Side-chain replacements in a minibinder for a DUF2524 protein

The starting design was a helical minibinder of 81 residues, modelled against a DUF2524 domain-containing protein from Bacillaceae, or possibly one domain of it. All structures and binding effects described here were computed, not measured.

Target sequence: MTVLFGTVEYFEREIRDYLSSNQINSSIVAEEISQIQTKLENEILYDFICDERIRVECLQNLTYACDRLADYYGAN

Starting design: MKEIQRLLSELRAAESSLEKQMLQGSIIAELKKLAERSSDEDEVRSTFDAAKEAIREAGVSSEKSVAVVDRIFNEYLAANN

The predicted pose of the binder on its target:
């Protein structure tokens, strides 16, 4: 099953991959998530050609994924 | 590379505008990853050309999507020259 761009699962995978490529440290997790979130927002806004309703949903999915992973890594 | 080829095959088989749009987004994301990791210009060019062909065949916002693919390739060339 292909995990498609714009889904929560896609963004969670991208964020996990980004964090695993850096040494994860609870003191910098929020900053690291903010950096990857900005990169993904730019991809949604400028590289993804789609209907605006789809774009809004992608941005919501990205925020959800970021919040989930921030809670996960922040709780640990 | 194999992920990109699979996505191109899925785009050719797609029936709905929504599915095509999501697949084109996924293809562009994978092209960006290829451009970030590969120093083999011929491989990158060939892959980008194949993706543009599939996007044109799909016929959903194809001119705009091809323009994004071209921009990413030009950025790749500038970064590697």

The binder's second helix made most of the contacts, running from L18 and Q21 beside target I54, past S26 at the backbone of target F5, to K32 and K33 among acidic residues. Helix 1 reached target T2, and helix 4 lay against target D47 and I49.

1. K64R, in helix 4, left predicted affinity about the same. Arginine rested against target I49 as lysine had, and came near the positive target R55. Either long side chain seemed adequate, and the start remained the running best.

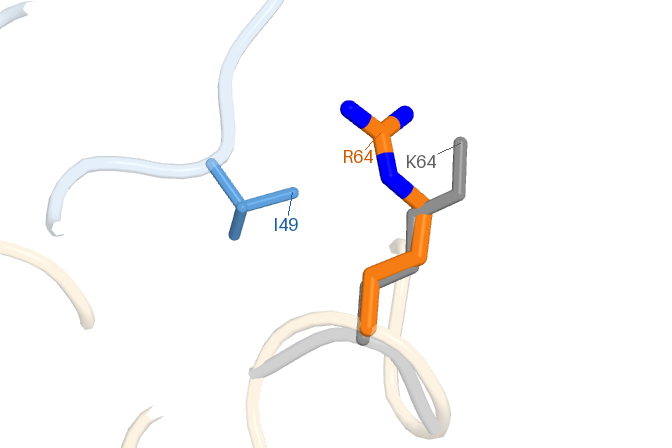
K64R beside target I49, with the old side chain in gray, the new one in orange and target residues in blue. Only one of the repeated predictions is pictured each time, with dashes for its possible hydrogen bonds; the description keeps to bonds found in a majority of the models.

2. L7F+M22W+A29F was disfavored by the calculation. All three aromatics added contact: F7 with target T2 and L4, W22 with a patch including target F5, F48 and I54, and F29 with target F5, E43, D47 and F48. However, binder E10 lost its hydrogen bond, and K64 and V68 lost some packing. The combined bulk may have shifted the binder.

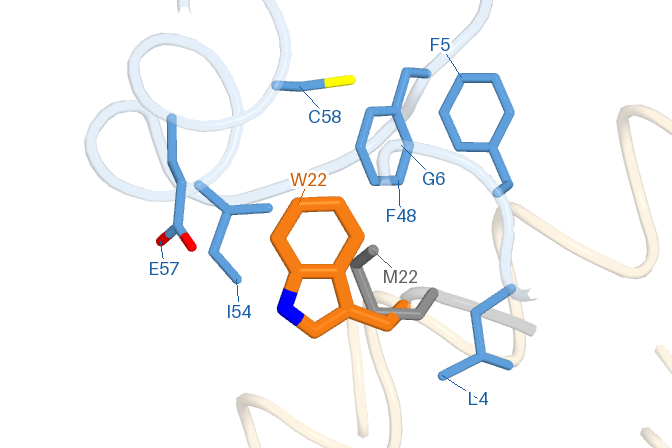
M22W among target L4, F5, G6, F48, I54, E57 and C58.

3. With L7Y+S26I+R71M, predicted affinity decreased sharply. The mutant could not be placed reliably on the target, so its contacts were unknown. Isoleucine could not supply S26's hydrogen bond to target F5, nor methionine R71's salt bridge to target D47, but no single replacement could be blamed.

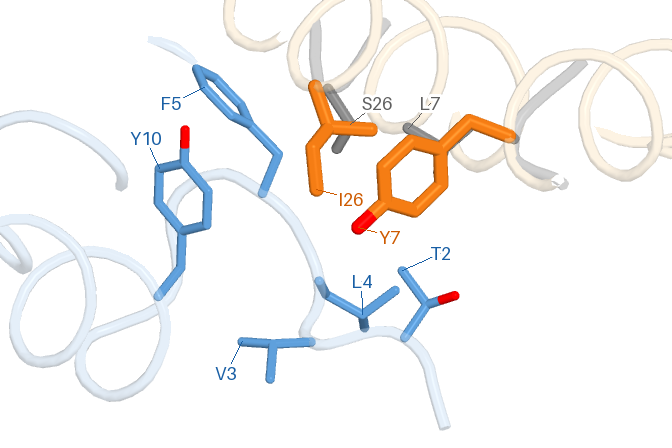
S26I and L7Y with target T2, V3, L4, F5 and Y10.

4. E10A+Q24A+V66I made little difference to predicted affinity. Alanine removed E10's hydrogen bond to target T2, while positions 24 and 66 had no lasting target contact before or after. That bond appeared dispensable.

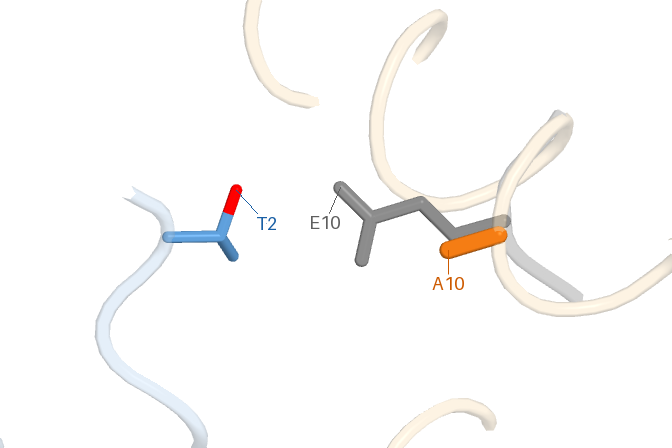
E10A near target T2.

5. V68I, in helix 4, decreased predicted affinity. Both side chains lay against target D47 and I49, so the contacts did not explain the loss. Possibly the extra carbon did not fit comfortably.

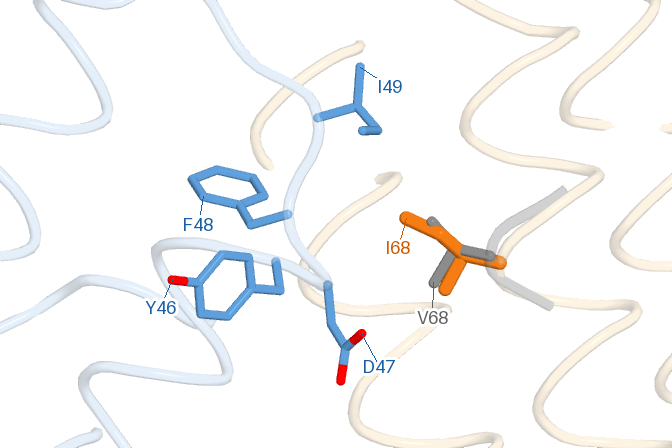
V68I with target Y46, D47, F48 and I49.

6. The mutant R6M+E10R+L23K was disfavored by the calculation. Helix 1 lost both hydrogen bonds to target T2, and K23 kept leucine's contact with target L4 while bringing a charge to that hydrophobic spot. Either effect could have contributed.

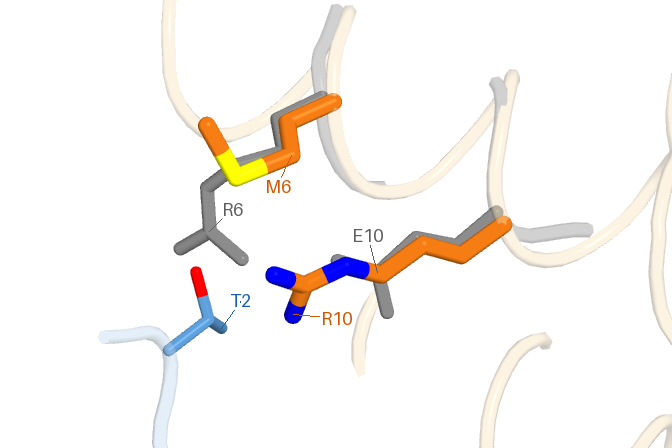
R6M and E10R near target T2.

7. S61Y, in the loop before helix 4, increased predicted affinity. Serine had only grazed target I49, whereas tyrosine lay against target I49 and C50 and hydrogen-bonded to D51. A ring bearing a polar group probably suited this mix of greasy and acidic residues. This mutant became the running best.

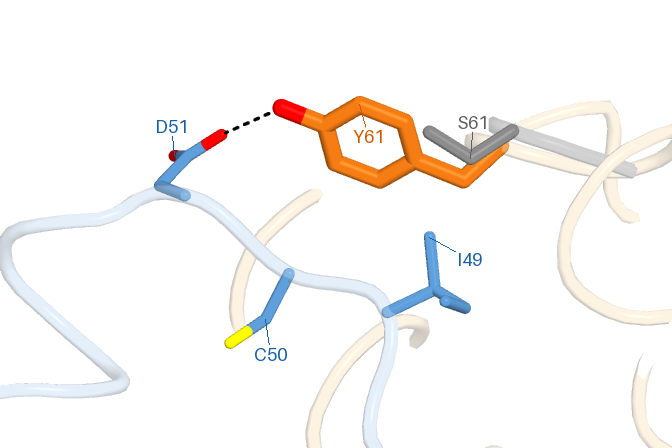
S61Y beside target I49, C50 and D51.

8. K32N, in helix 2, caused a large decrease in predicted affinity. Lysine had formed salt bridges with target E43 and D47, but the shorter, neutral asparagine managed only a hydrogen bond to D47. Binder E36 paired with target K39 but also approached the like-charged E43, and binder Y61 lost its new contacts. The lysine may have held the wider interface in position.

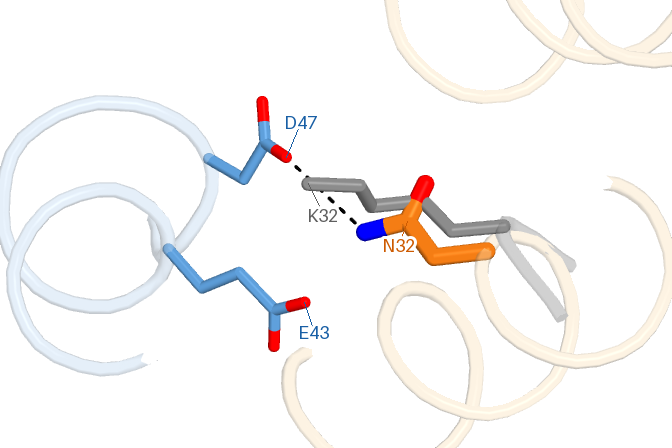
K32N with target E43 and D47.

9. M1S, at the binder's N-terminus, was favored by the calculation. Neither residue touched the target consistently, and the only contact change was binder M22 leaving target G6, which offered no clear explanation. S1 joined Y61 in the running best.

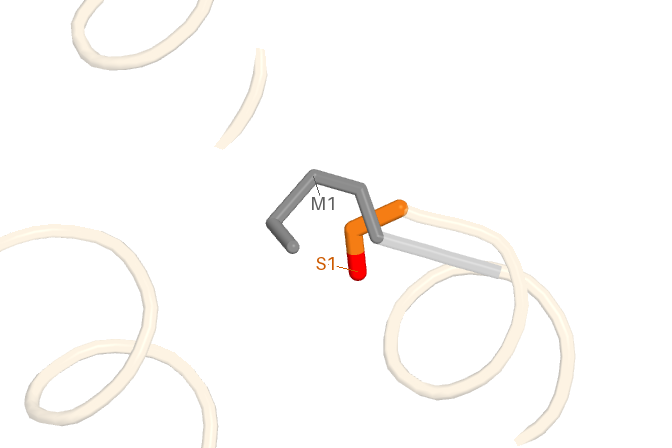
M1S, with no target residue near enough to show.

10. Predicted affinity for S26D, in helix 2, decreased. Aspartate touched target F5 but lost serine's hydrogen bond to its backbone, while binder E10 and L23 let go of target T2 and L4. Unlike a hydroxyl, a carboxylate cannot donate a hydrogen bond and is costly to bury, either of which might account for this.

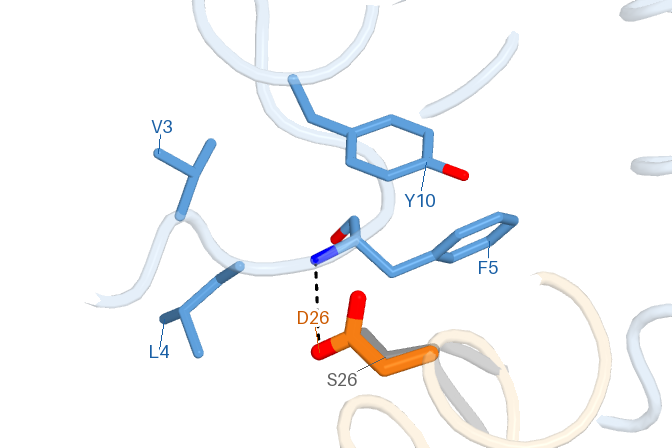
S26D with target V3, L4, F5 and Y10.

11. R6E, in helix 1, was neutral in the calculation. In the running best, arginine only brushed target T2, and glutamate made no persistent contact. Charge seemed to matter little at this edge.

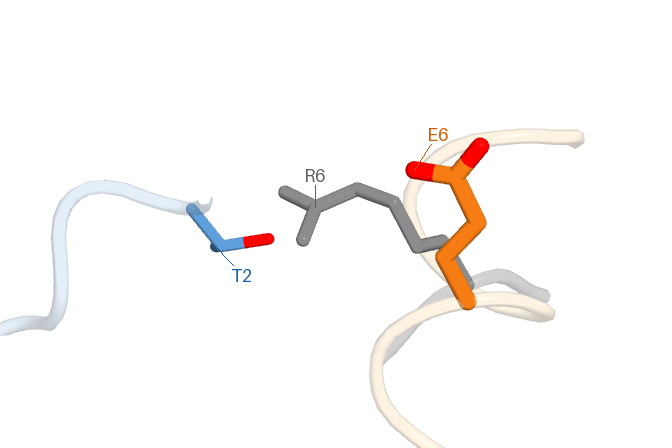
R6E near target T2.

12. K2S left predicted affinity essentially unchanged. Neither side chain engaged the target from the beginning of helix 1, and the replacement was not kept.

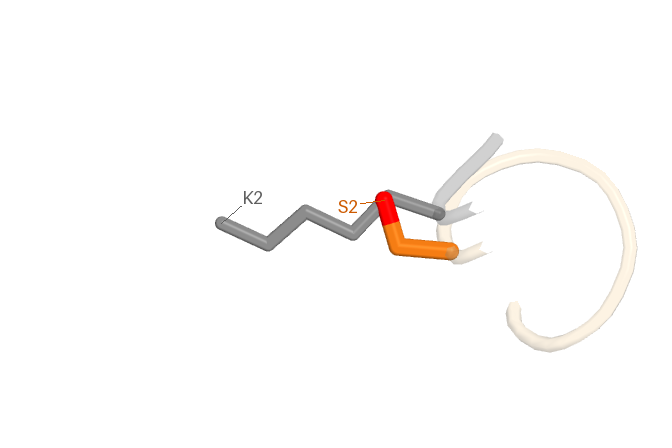
K2S, with no target residue within drawing range.

13. With R6V, predicted affinity held steady. Valine skimmed target T2 much as arginine had, and binder L7 settled against that threonine to no evident benefit. The running best kept R6.

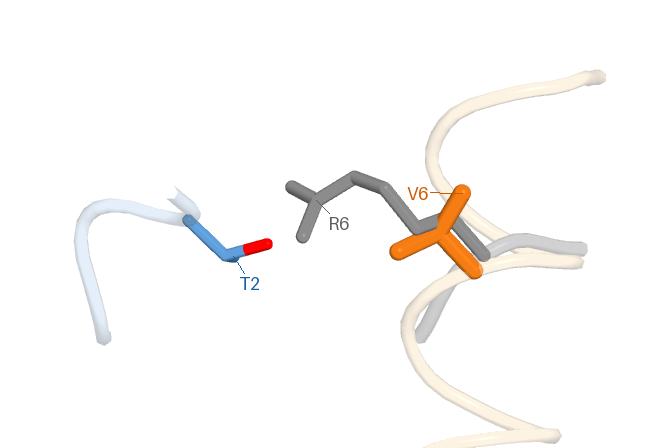
R6V near target T2.

14. G25I, in the middle of helix 2, was disfavored by the calculation. Glycine had scarcely met target F5 and F48, while isoleucine pressed on both, and binder L7, I28 and A29 also gained contacts. Yet binder Q21 slipped off target C50, and L23 off target L4. The branched side chain may have acted as a wedge where glycine allowed a close approach.

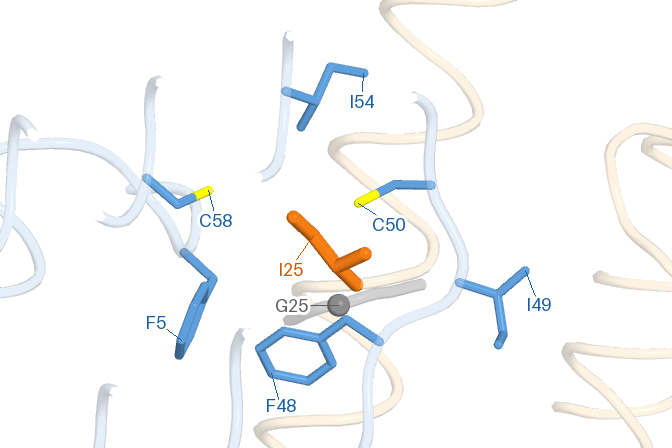
G25I among target F5, F48, I49, C50, I54 and C58.

15. L18M had no appreciable effect on predicted affinity. At the start of helix 2, methionine covered target I54 as leucine had, suggesting that either hydrophobic chain would serve. Leucine stayed.

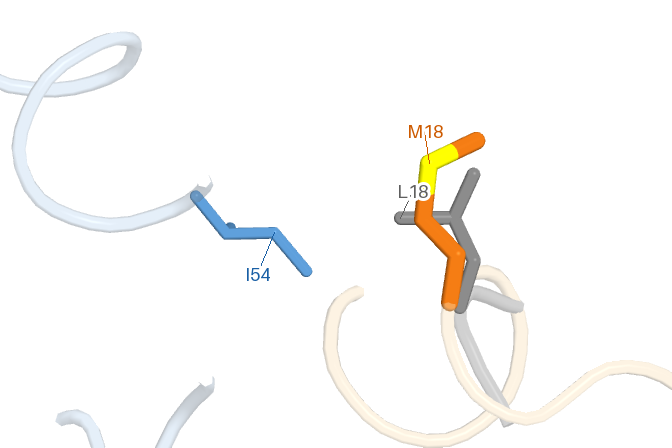
L18M beside target I54.

16. S26N+A50S+Y61H increased predicted affinity. Asparagine kept the hydrogen bond to the backbone of target F5, added another to that of V3, and nestled against L4 and F5. Binder M22 also reached target L4, although Q21 left target C50. Histidine preserved tyrosine's contacts, and position 50, in helix 3, stayed off the interface. An amide can both donate and accept hydrogen bonds, making N26 a plausible contributor, but it was not tested alone. All three replacements entered the running best.

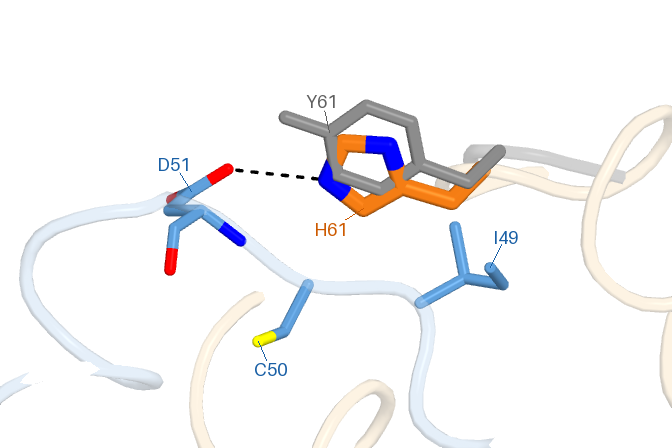
Y61H beside target I49, C50 and D51.

17. N26S+H61N+S65A was disfavored by the calculation. Serine at 26 retained only the bond to target F5's backbone, and asparagine at 61 touched target I49 but lost C50 and D51. Position 65 remained at the fringe of target I49. Thinner contacts at 26 and 61 probably lay behind the loss, though their shares could not be separated.

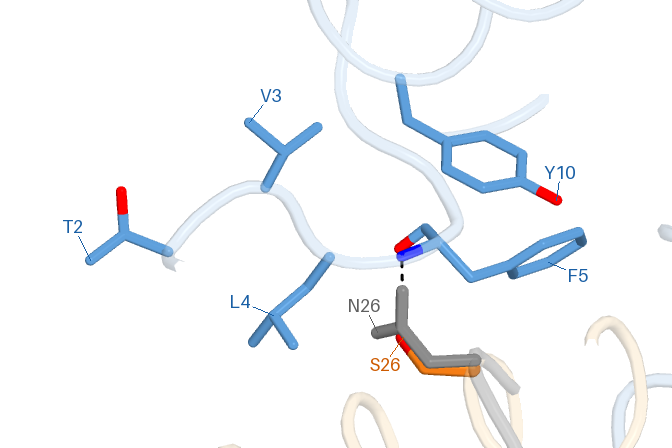
N26S with target T2, V3, L4, F5 and Y10.

18. M22W, alone this time, decreased predicted affinity greatly. Methionine had rested on target L4, whereas tryptophan spread across target F5, G6, F48, I54, E57 and C58. Meanwhile, binder R6 and E10 lost their hydrogen bonds to target T2, and L23 parted from target L4. The large ring may have pried the target's N-terminal segment away, which would also fit mutant 2.

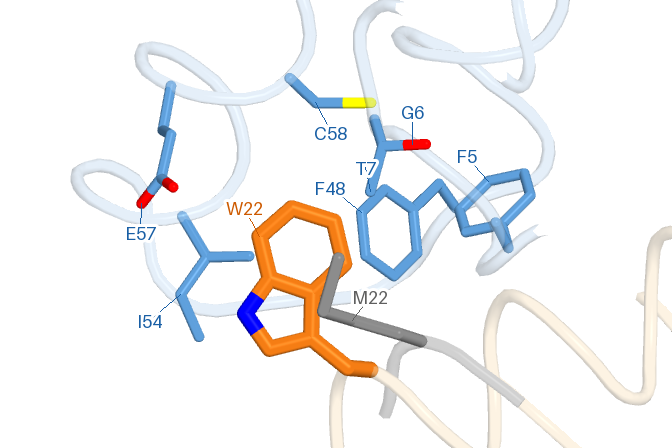
M22W among target F5, G6, T7, F48, I54, E57 and C58.

The best design overall was mutant 16, which differed from the start by M1S+S26N+A50S+S61H. The calculation favored it over the start by a wide margin, and its interface was modelled with confidence.

Final design: SKEIQRLLSELRAAESSLEKQMLQGNIIAELKKLAERSSDEDEVRSTFDSAKEAIREAGVHSEKSVAVVDRIFNEYLAANN

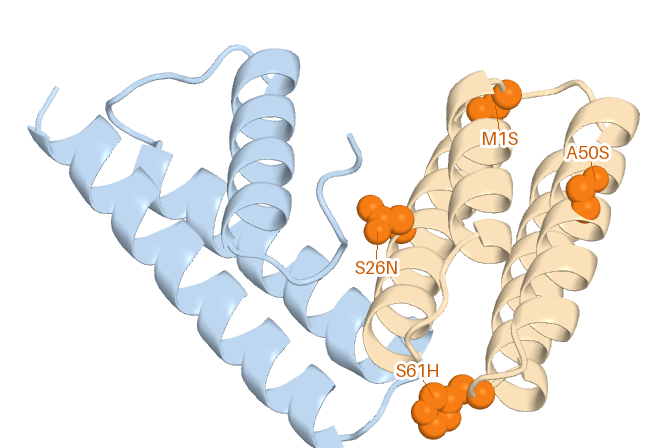
The final complex, with the target in pale blue, the binder in pale orange and side chains that differ from the start as orange spheres.

Against this target, the predictions favored an interface carried by helix 2 and the loop before helix 4. They preferred a long, positive lysine at binder position 32, facing target E43 and D47, and a ring capable of hydrogen bonding, tyrosine or histidine, at 61, against target I49, C50 and D51. At 26 they preferred a neutral hydrogen-bond donor for the target's N-terminal backbone, with asparagine in the best design. Hydrophobic residues at 18, 22 and 23 covered target I54 and L4, while binder K33 and R71 made salt bridges whose individual worth was not tested. Binder positions 2, 6, 18 and 64 tolerated the single replacements tried.

The predictions argued against removing the charge at 32, placing an acid at 26, or adding bulk at 22, 25 or 68. At 22 and 25, larger side chains touched more of the target and still lowered predicted affinity, so any new contact was best weighed against what it displaced.